# Designing a nanobody against an Ig-like domain of UNC-89

The target is an Ig-like C2-type domain of the muscle M-line assembly protein UNC-89 from Caenorhabditis elegans.

Target sequence: PDFLQPVKPAVVTVGETAVLEGKISGKPKPSVKWYKNGEELKPSDRVKIENLDDGTQRLTVTNAKLDDMDEYRCEASNEFGDVWSDVTLT

Starting nanobody (VHH), numbered sequentially along the chain: QVQLQESGGGLVQAGGSLRLSCAASGRTFSIIATAWFRQTPGKEREFVAAINSGGTLILYADSVKGRLTISRGNAKNTVSLQMNVLKPDDTAVYYCAADVDLGGIREWYWGQGTQVTVSS

All structures and binding effects here are computed, not measured, with a model scoring each interface.

1. A50G/G55A, a pair of changes in the binder's CDR2, scores below the starting design. Originally, A50 rests against target M69 and G55 only grazes target P9 and V87. The variant cannot be placed reliably on the target. Losing the methyl group beside M69 could matter, as could restricting the flexible glycine at 55, but the pair does not separate these effects.

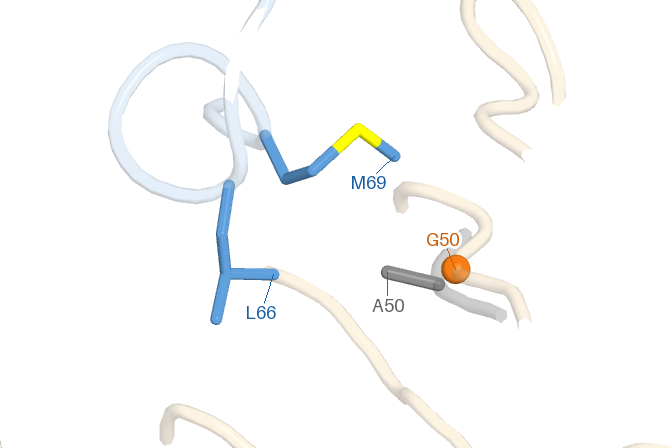
A50G near target L66 and M69, with the old side chain gray, the new one orange and target residues blue, as in all close-ups. The close-ups each come from a single predicted structure, whose polar contacts are dashed; the discussion ignores those that don't recur across predictions.

2. With I32R in CDR1, the modelled interface deteriorates. The isoleucine makes only glancing contact with target N37, M69, D70 and E71. Arginine might seem a natural partner for the two acids, but no dependable binding geometry emerges, so the contacts cannot explain the result.

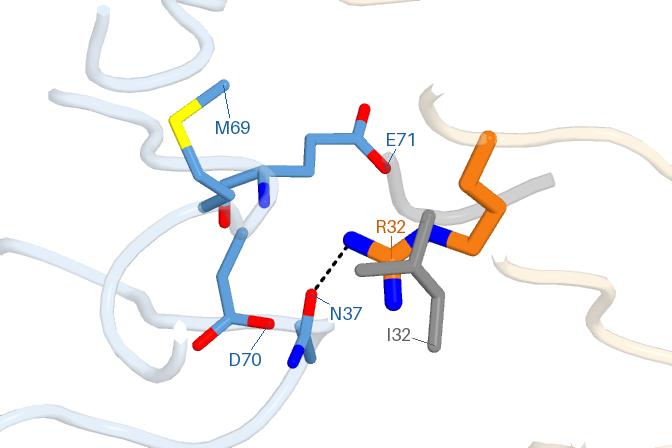
I32R with target N37, M69, D70 and E71.

3. T56S in CDR2 is predicted to be tolerated, scoring about level with the start, which remains the current lead. Serine keeps both the backbone hydrogen bond to target A10 and the contact with target V87. Threonine's extra methyl group apparently contributes little.

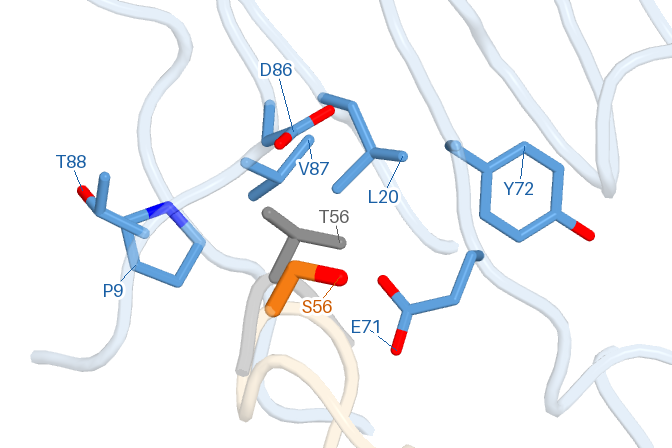
T56S among target P9, L20, E71, Y72, D86, V87 and T88.

4. T56V/R106S is predicted to destabilize the complex severely. Valine replaces the hydroxyl of T56, next to target V87, with a methyl group, while serine removes the CDR3 charge that forms a salt bridge with target D70. The variant's position on the target is uncertain. The missing salt bridge is a plausible cause, though the valine may share the blame.

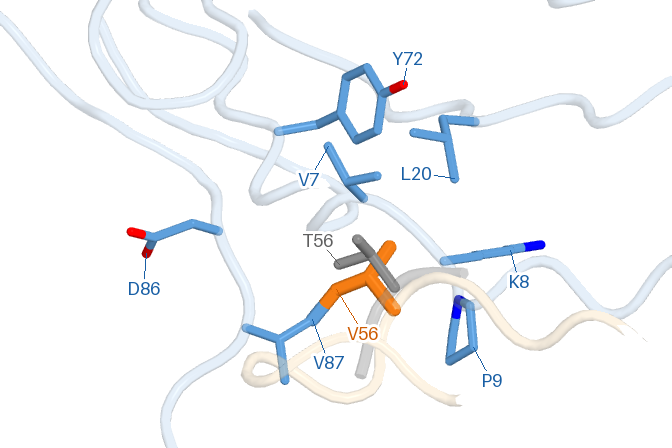
T56V with target V7, K8, P9, L20, Y72, D86 and V87.

5. I58N in CDR2 is inferior by the score. The backbone of I58 hydrogen bonds to the backbones of target A10 and V12, much as neighboring strands do in a β-sheet, and the residue lies against target V11. With asparagine, the model finds no convincing arrangement. Isoleucine favors strand geometry and nonpolar contact, so its replacement may undermine this pairing.

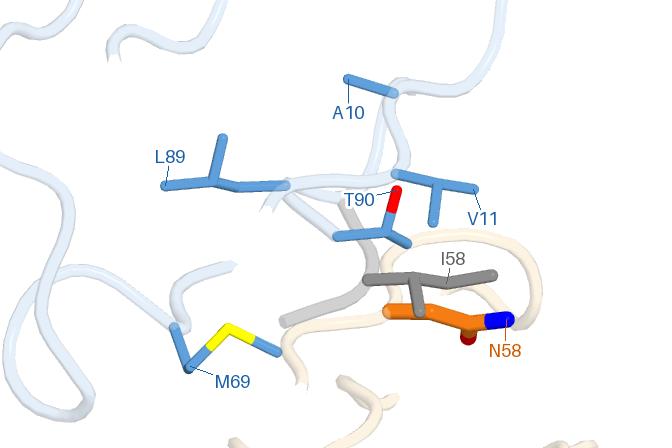
I58N near target A10, V11, M69, L89 and T90.

6. The modelled interface deteriorates with G55L. Leucine brushes target P9 and V87 just as lightly as glycine does, so the added bulk finds little use. Elsewhere, binder L57 gains contact with target D68, but binder D99 comes close to target D70. Repulsion between those two negative charges may contribute to the decline.

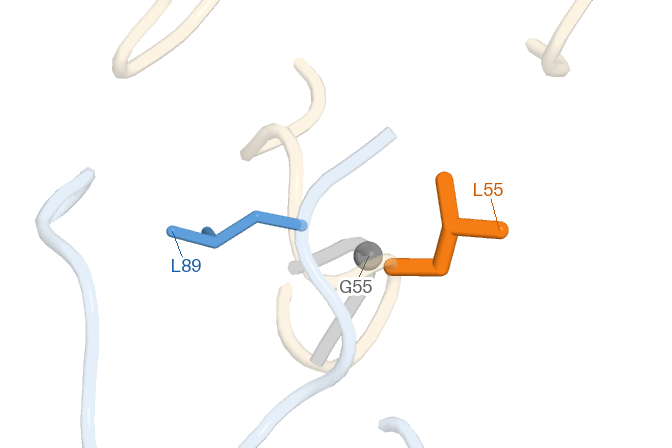
G55L beside target L89.

7. A50M scores below the current lead. Methionine retains alanine's contact with target M69 and also reaches target L66. However, binder A33 loses M69, and binder L59 loses target A64. The longer side chain seems to make its new contact at the expense of its neighbors' fit.

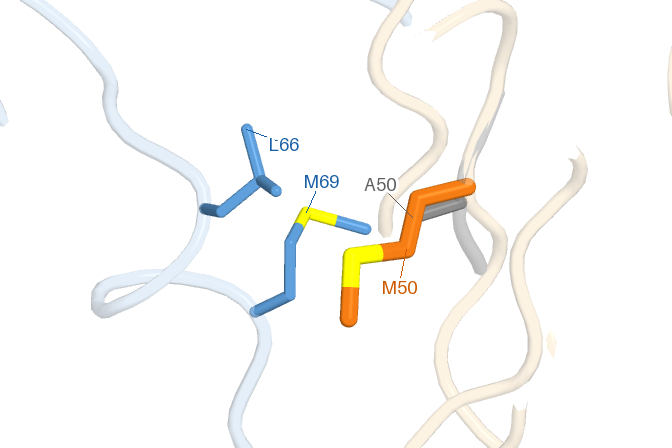
A50M with target L66 and M69.

8. I32K/G55A is predicted to be damaging. Lysine at 32 only skims target M69, without engaging the N37, D70 and E71 that isoleucine brushes. Alanine at 55 makes a backbone hydrogen bond to target T88, and binder T56 also gains contact with T88, but binder A33 comes away from M69. The lysine's charge finds no partner in this variant, although neither change can be blamed individually.

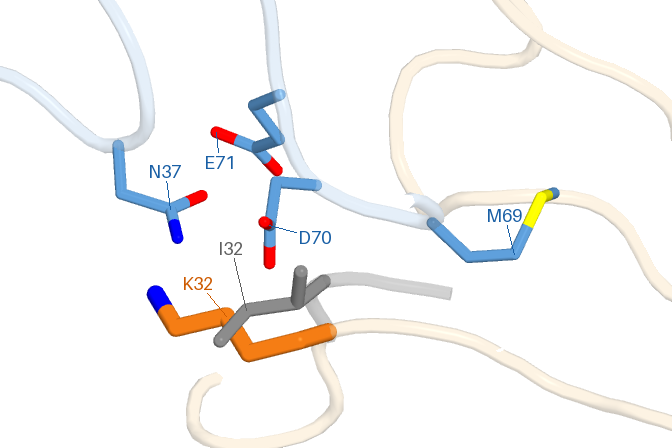
I32K near target N37, M69, D70 and E71.

9. I32L is inferior to the current lead by the score. Like isoleucine, leucine sits loosely by target N37, M69 and E71, though it no longer grazes D70. Binder T56 picks up target P9. These small shifts do not clearly account for the decline, and neither hydrocarbon side chain can hydrogen bond with this mostly polar patch.

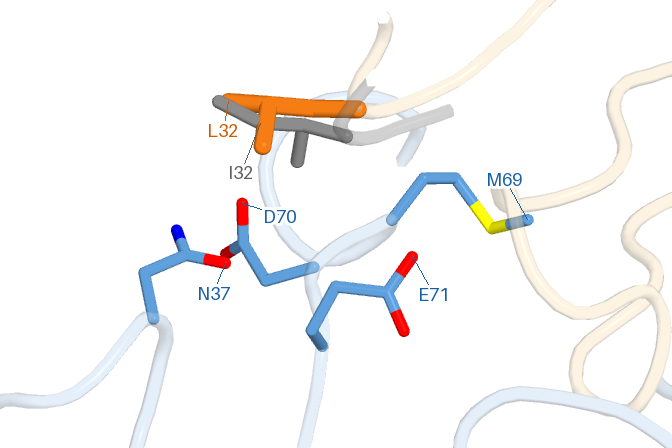
I32L alongside target N37, M69, D70 and E71.

10. With T56F/D99N, the modelled interface improves, and this variant becomes the current lead. Phenylalanine preserves the backbone bond to target A10 and extends the contact from target V87 to P9 and T88 as well, while binder L59 lets go of target A64. A broad aromatic ring plausibly covers this surface better than threonine. CDR3 position 99 has no persistent target contact before or after, but removing its charge could ease repulsion from target D70, as variant 6 hints. Either change, or both, may supply the gain.

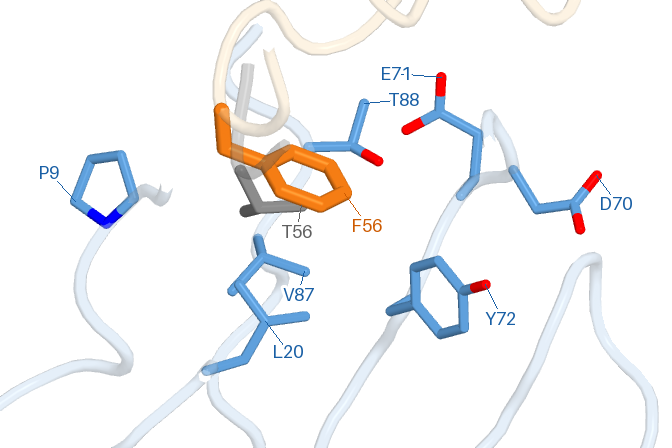
T56F among target P9, L20, D70, E71, Y72, V87 and T88.

11. S53P in CDR2 scores far below the new lead. Serine hydrogen bonds to target E71, including through the backbone, whereas proline keeps no lasting contact with the target. Proline has neither a hydroxyl nor a backbone NH to donate a bond, and its ring constrains the loop. Either property could account for the large drop.

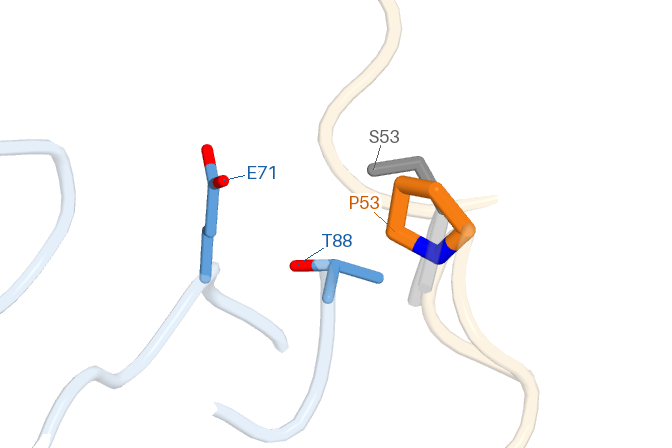
S53P with target E71 and T88.

12. T34S/F56S is predicted to destabilize the complex. CDR1 position 34 makes no regular target contact with either residue. Serine at 56 holds on to target A10 and V87 but gives up P9 and T88. Binder L57 also loses target Y72, and binder L59 loses target L66. Since this variant still carries N99, the result supports a role for the aromatic ring, although T34S prevents a clean test.

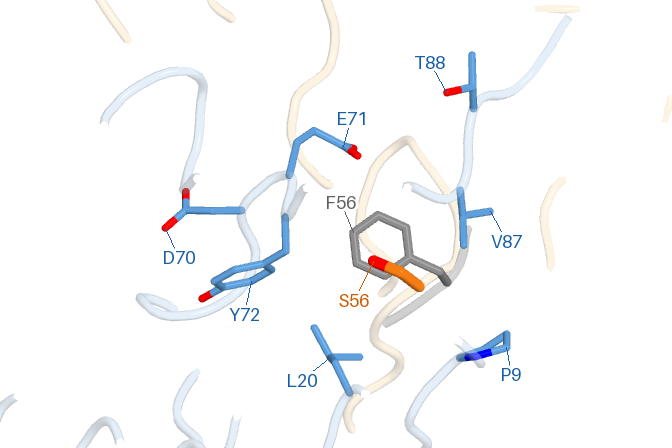
F56S surrounded by target P9, L20, D70, E71, Y72, V87 and T88.

13. The modelled interface deteriorates sharply with L57K in CDR2. Leucine nestles against target A10, M69 and Y72, and the lysine variant has no trustworthy placement. Despite the acidic residues nearby, the immediate surroundings are largely nonpolar, and burying a charged amine there would probably be costly.

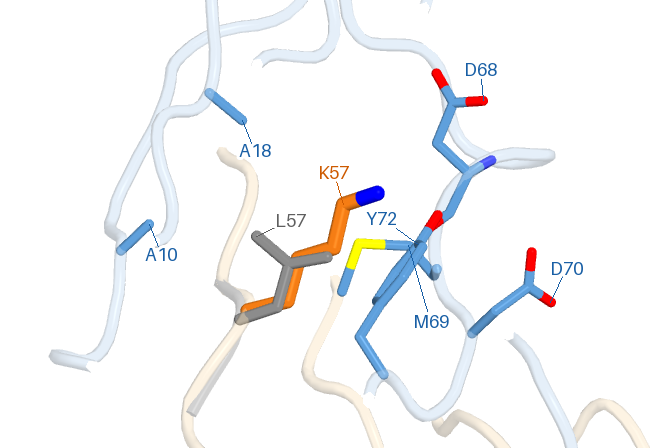
L57K laid onto the earlier design's pose, with target A10, A18, D68, M69, D70 and Y72.

14. I51L, also in CDR2, scores below the current lead. Both residues have only marginal contact with target M69, while binder L59 trades target L66 for A64. The contacts offer little explanation. Moving the side chain's branch point may alter how the loop is supported within the nanobody.

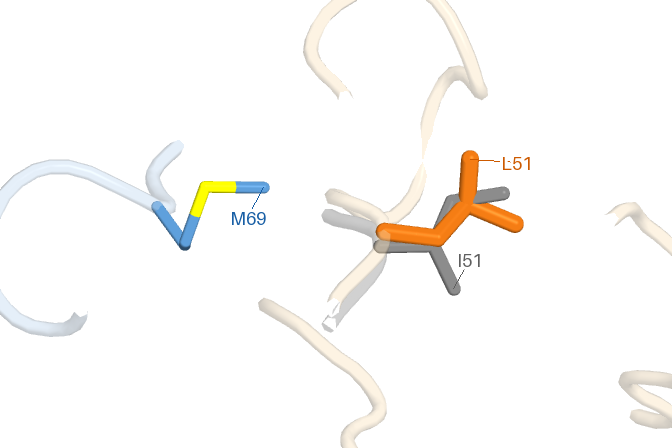
I51L near target M69.

15. A50L/N52L is predicted to be highly damaging. In the lead, A50 meets target M69, while N52 in CDR2 hydrogen bonds to the backbone of target D70 and lies against target E71. The variant has no well-defined bound arrangement. Leucine at 50 may crowd M69, and leucine at 52 cannot make a side-chain hydrogen bond, so both are reasonable suspects.

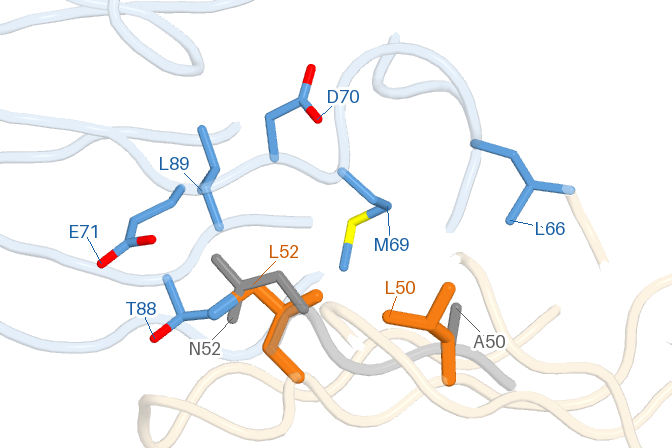
N52L and A50L with target L66, M69, D70, E71, T88 and L89.

16. I32K, this time alone, is predicted to stabilize the complex and joins T56F/D99N in the current lead. Isoleucine simply rests against target D70. Lysine keeps that contact, forms a salt bridge with target E71, and both touches and hydrogen bonds to target N37. Binder D101 also bonds to N37, and binder L59 regains target A64. In exchange, binder F37 loses target L66, binder L57 loses target A10, and binder S53 loses a hydrogen bond to E71.

A flexible, positive side chain suits this acidic patch, yet lysine fails to engage it in variant 8. That variant carries G55A and lacks T56F/D99N, so the benefit appears to depend on the surrounding sequence. The same dependence might apply to the arginine of variant 2.

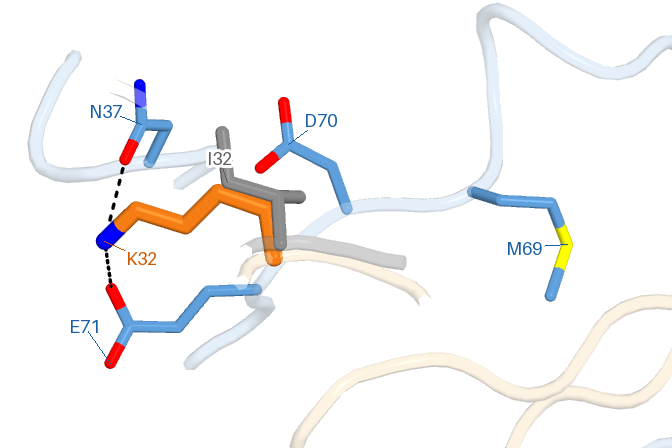
I32K with target N37, M69, D70 and E71.

17. L59F in CDR2 is far inferior by the score. Leucine contacts target V12, T13, V14, A64, K65 and M69. Phenylalanine loses T13 but adds L66 and D68. Elsewhere, binder N52 gains target M69, and binder S53 and L57 recover their links to target E71 and A10, respectively. However, binder K32 loses target D70, and binder F56 loses target L20 and Y72, which it reaches in the current lead. The larger ring may shift the whole nanobody, at a cost that the new contacts do not repay.

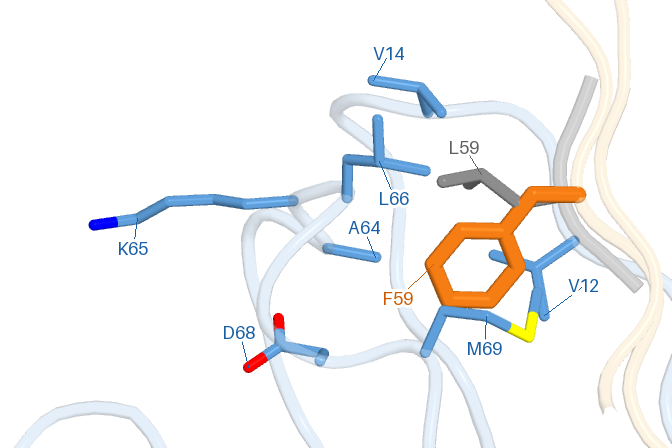
L59F among target V12, V14, A64, K65, L66, D68 and M69.

18. A33I/A50L is predicted to destabilize the complex greatly. Both alanines, one in CDR1 and one in CDR2, lie against target M69, and with both enlarged the model cannot settle on a binding position. Together with A50M, this suggests that the methionine needs the room that small binder residues leave, though neither change is isolated here.

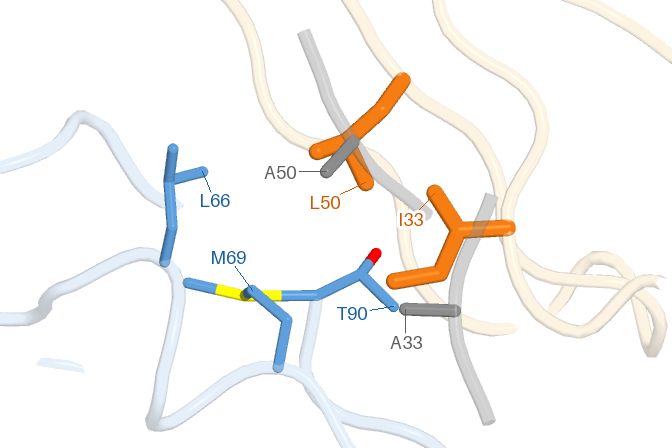
A50L and A33I with target L66, M69 and T90.

19. L57V scores far below the current lead. Leucine contacts target M69 and Y72, while the valine variant cannot be positioned with confidence. Valine is also nonpolar, but it is shorter and branches closer to the backbone. Taken with L57K, the result suggests that this site needs leucine's reach and shape as well as its hydrophobicity.

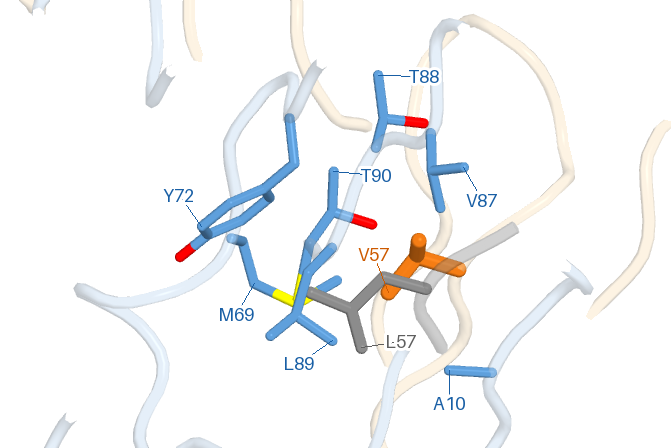
L57V near target A10, M69, Y72, V87, T88, L89 and T90.

The best design overall is variant 16, which carries I32K/T56F/D99N. It scores far above the starting nanobody, although its predicted interface is only moderately confident.

Final sequence: QVQLQESGGGLVQAGGSLRLSCAASGRTFSIKATAWFRQTPGKEREFVAAINSGGFLILYADSVKGRLTISRGNAKNTVSLQMNVLKPDDTAVYYCAANVDLGGIREWYWGQGTQVTVSS

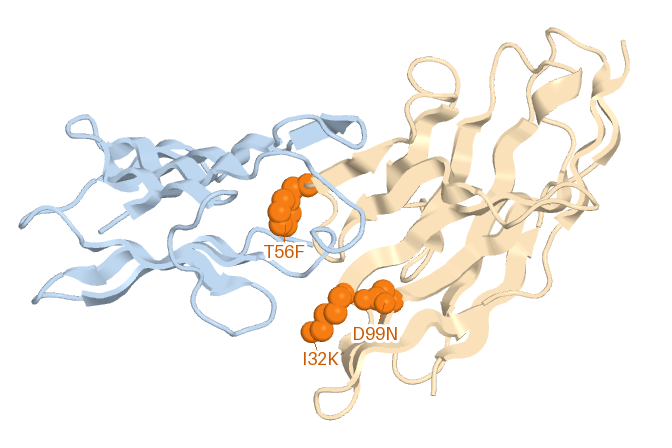
The whole final complex, with the target pale blue, the binder pale orange and the side chains that differ from the start as orange spheres.

What does this target want from a binder? The predictions favor an interface built on CDR2 and the adjoining framework, where the backbones of binder residues 56, 58 and 60 pair with target A10, V12 and V14. Along this stretch, they favor an aromatic ring at 56, against target P9, L20, Y72, V87 and T88, followed by leucine at 57, isoleucine at 58 and leucine at 59. Alanines at binder 33 and 50 accommodate target M69.

Around target N37, D70 and E71, the predictions favor polar and positive partners: binder K32, N52, S53 and R106, with D101 also bonding to N37. K32 helps in the design carrying F56 and neutral N99, a pair whose individual contributions remain unresolved. Binder F47 and W108 cover target L66, and binder K65 forms a salt bridge with target E16, though none of these was varied.

The predictions argue against extra bulk at binder 50, 55 or 59, a charged or shorter residue at 57, asparagine at 58, proline at 53, and even the modest swap to leucine at 51. They favor side chains that fit without displacing their neighbors, since several variants gain contacts and still score lower.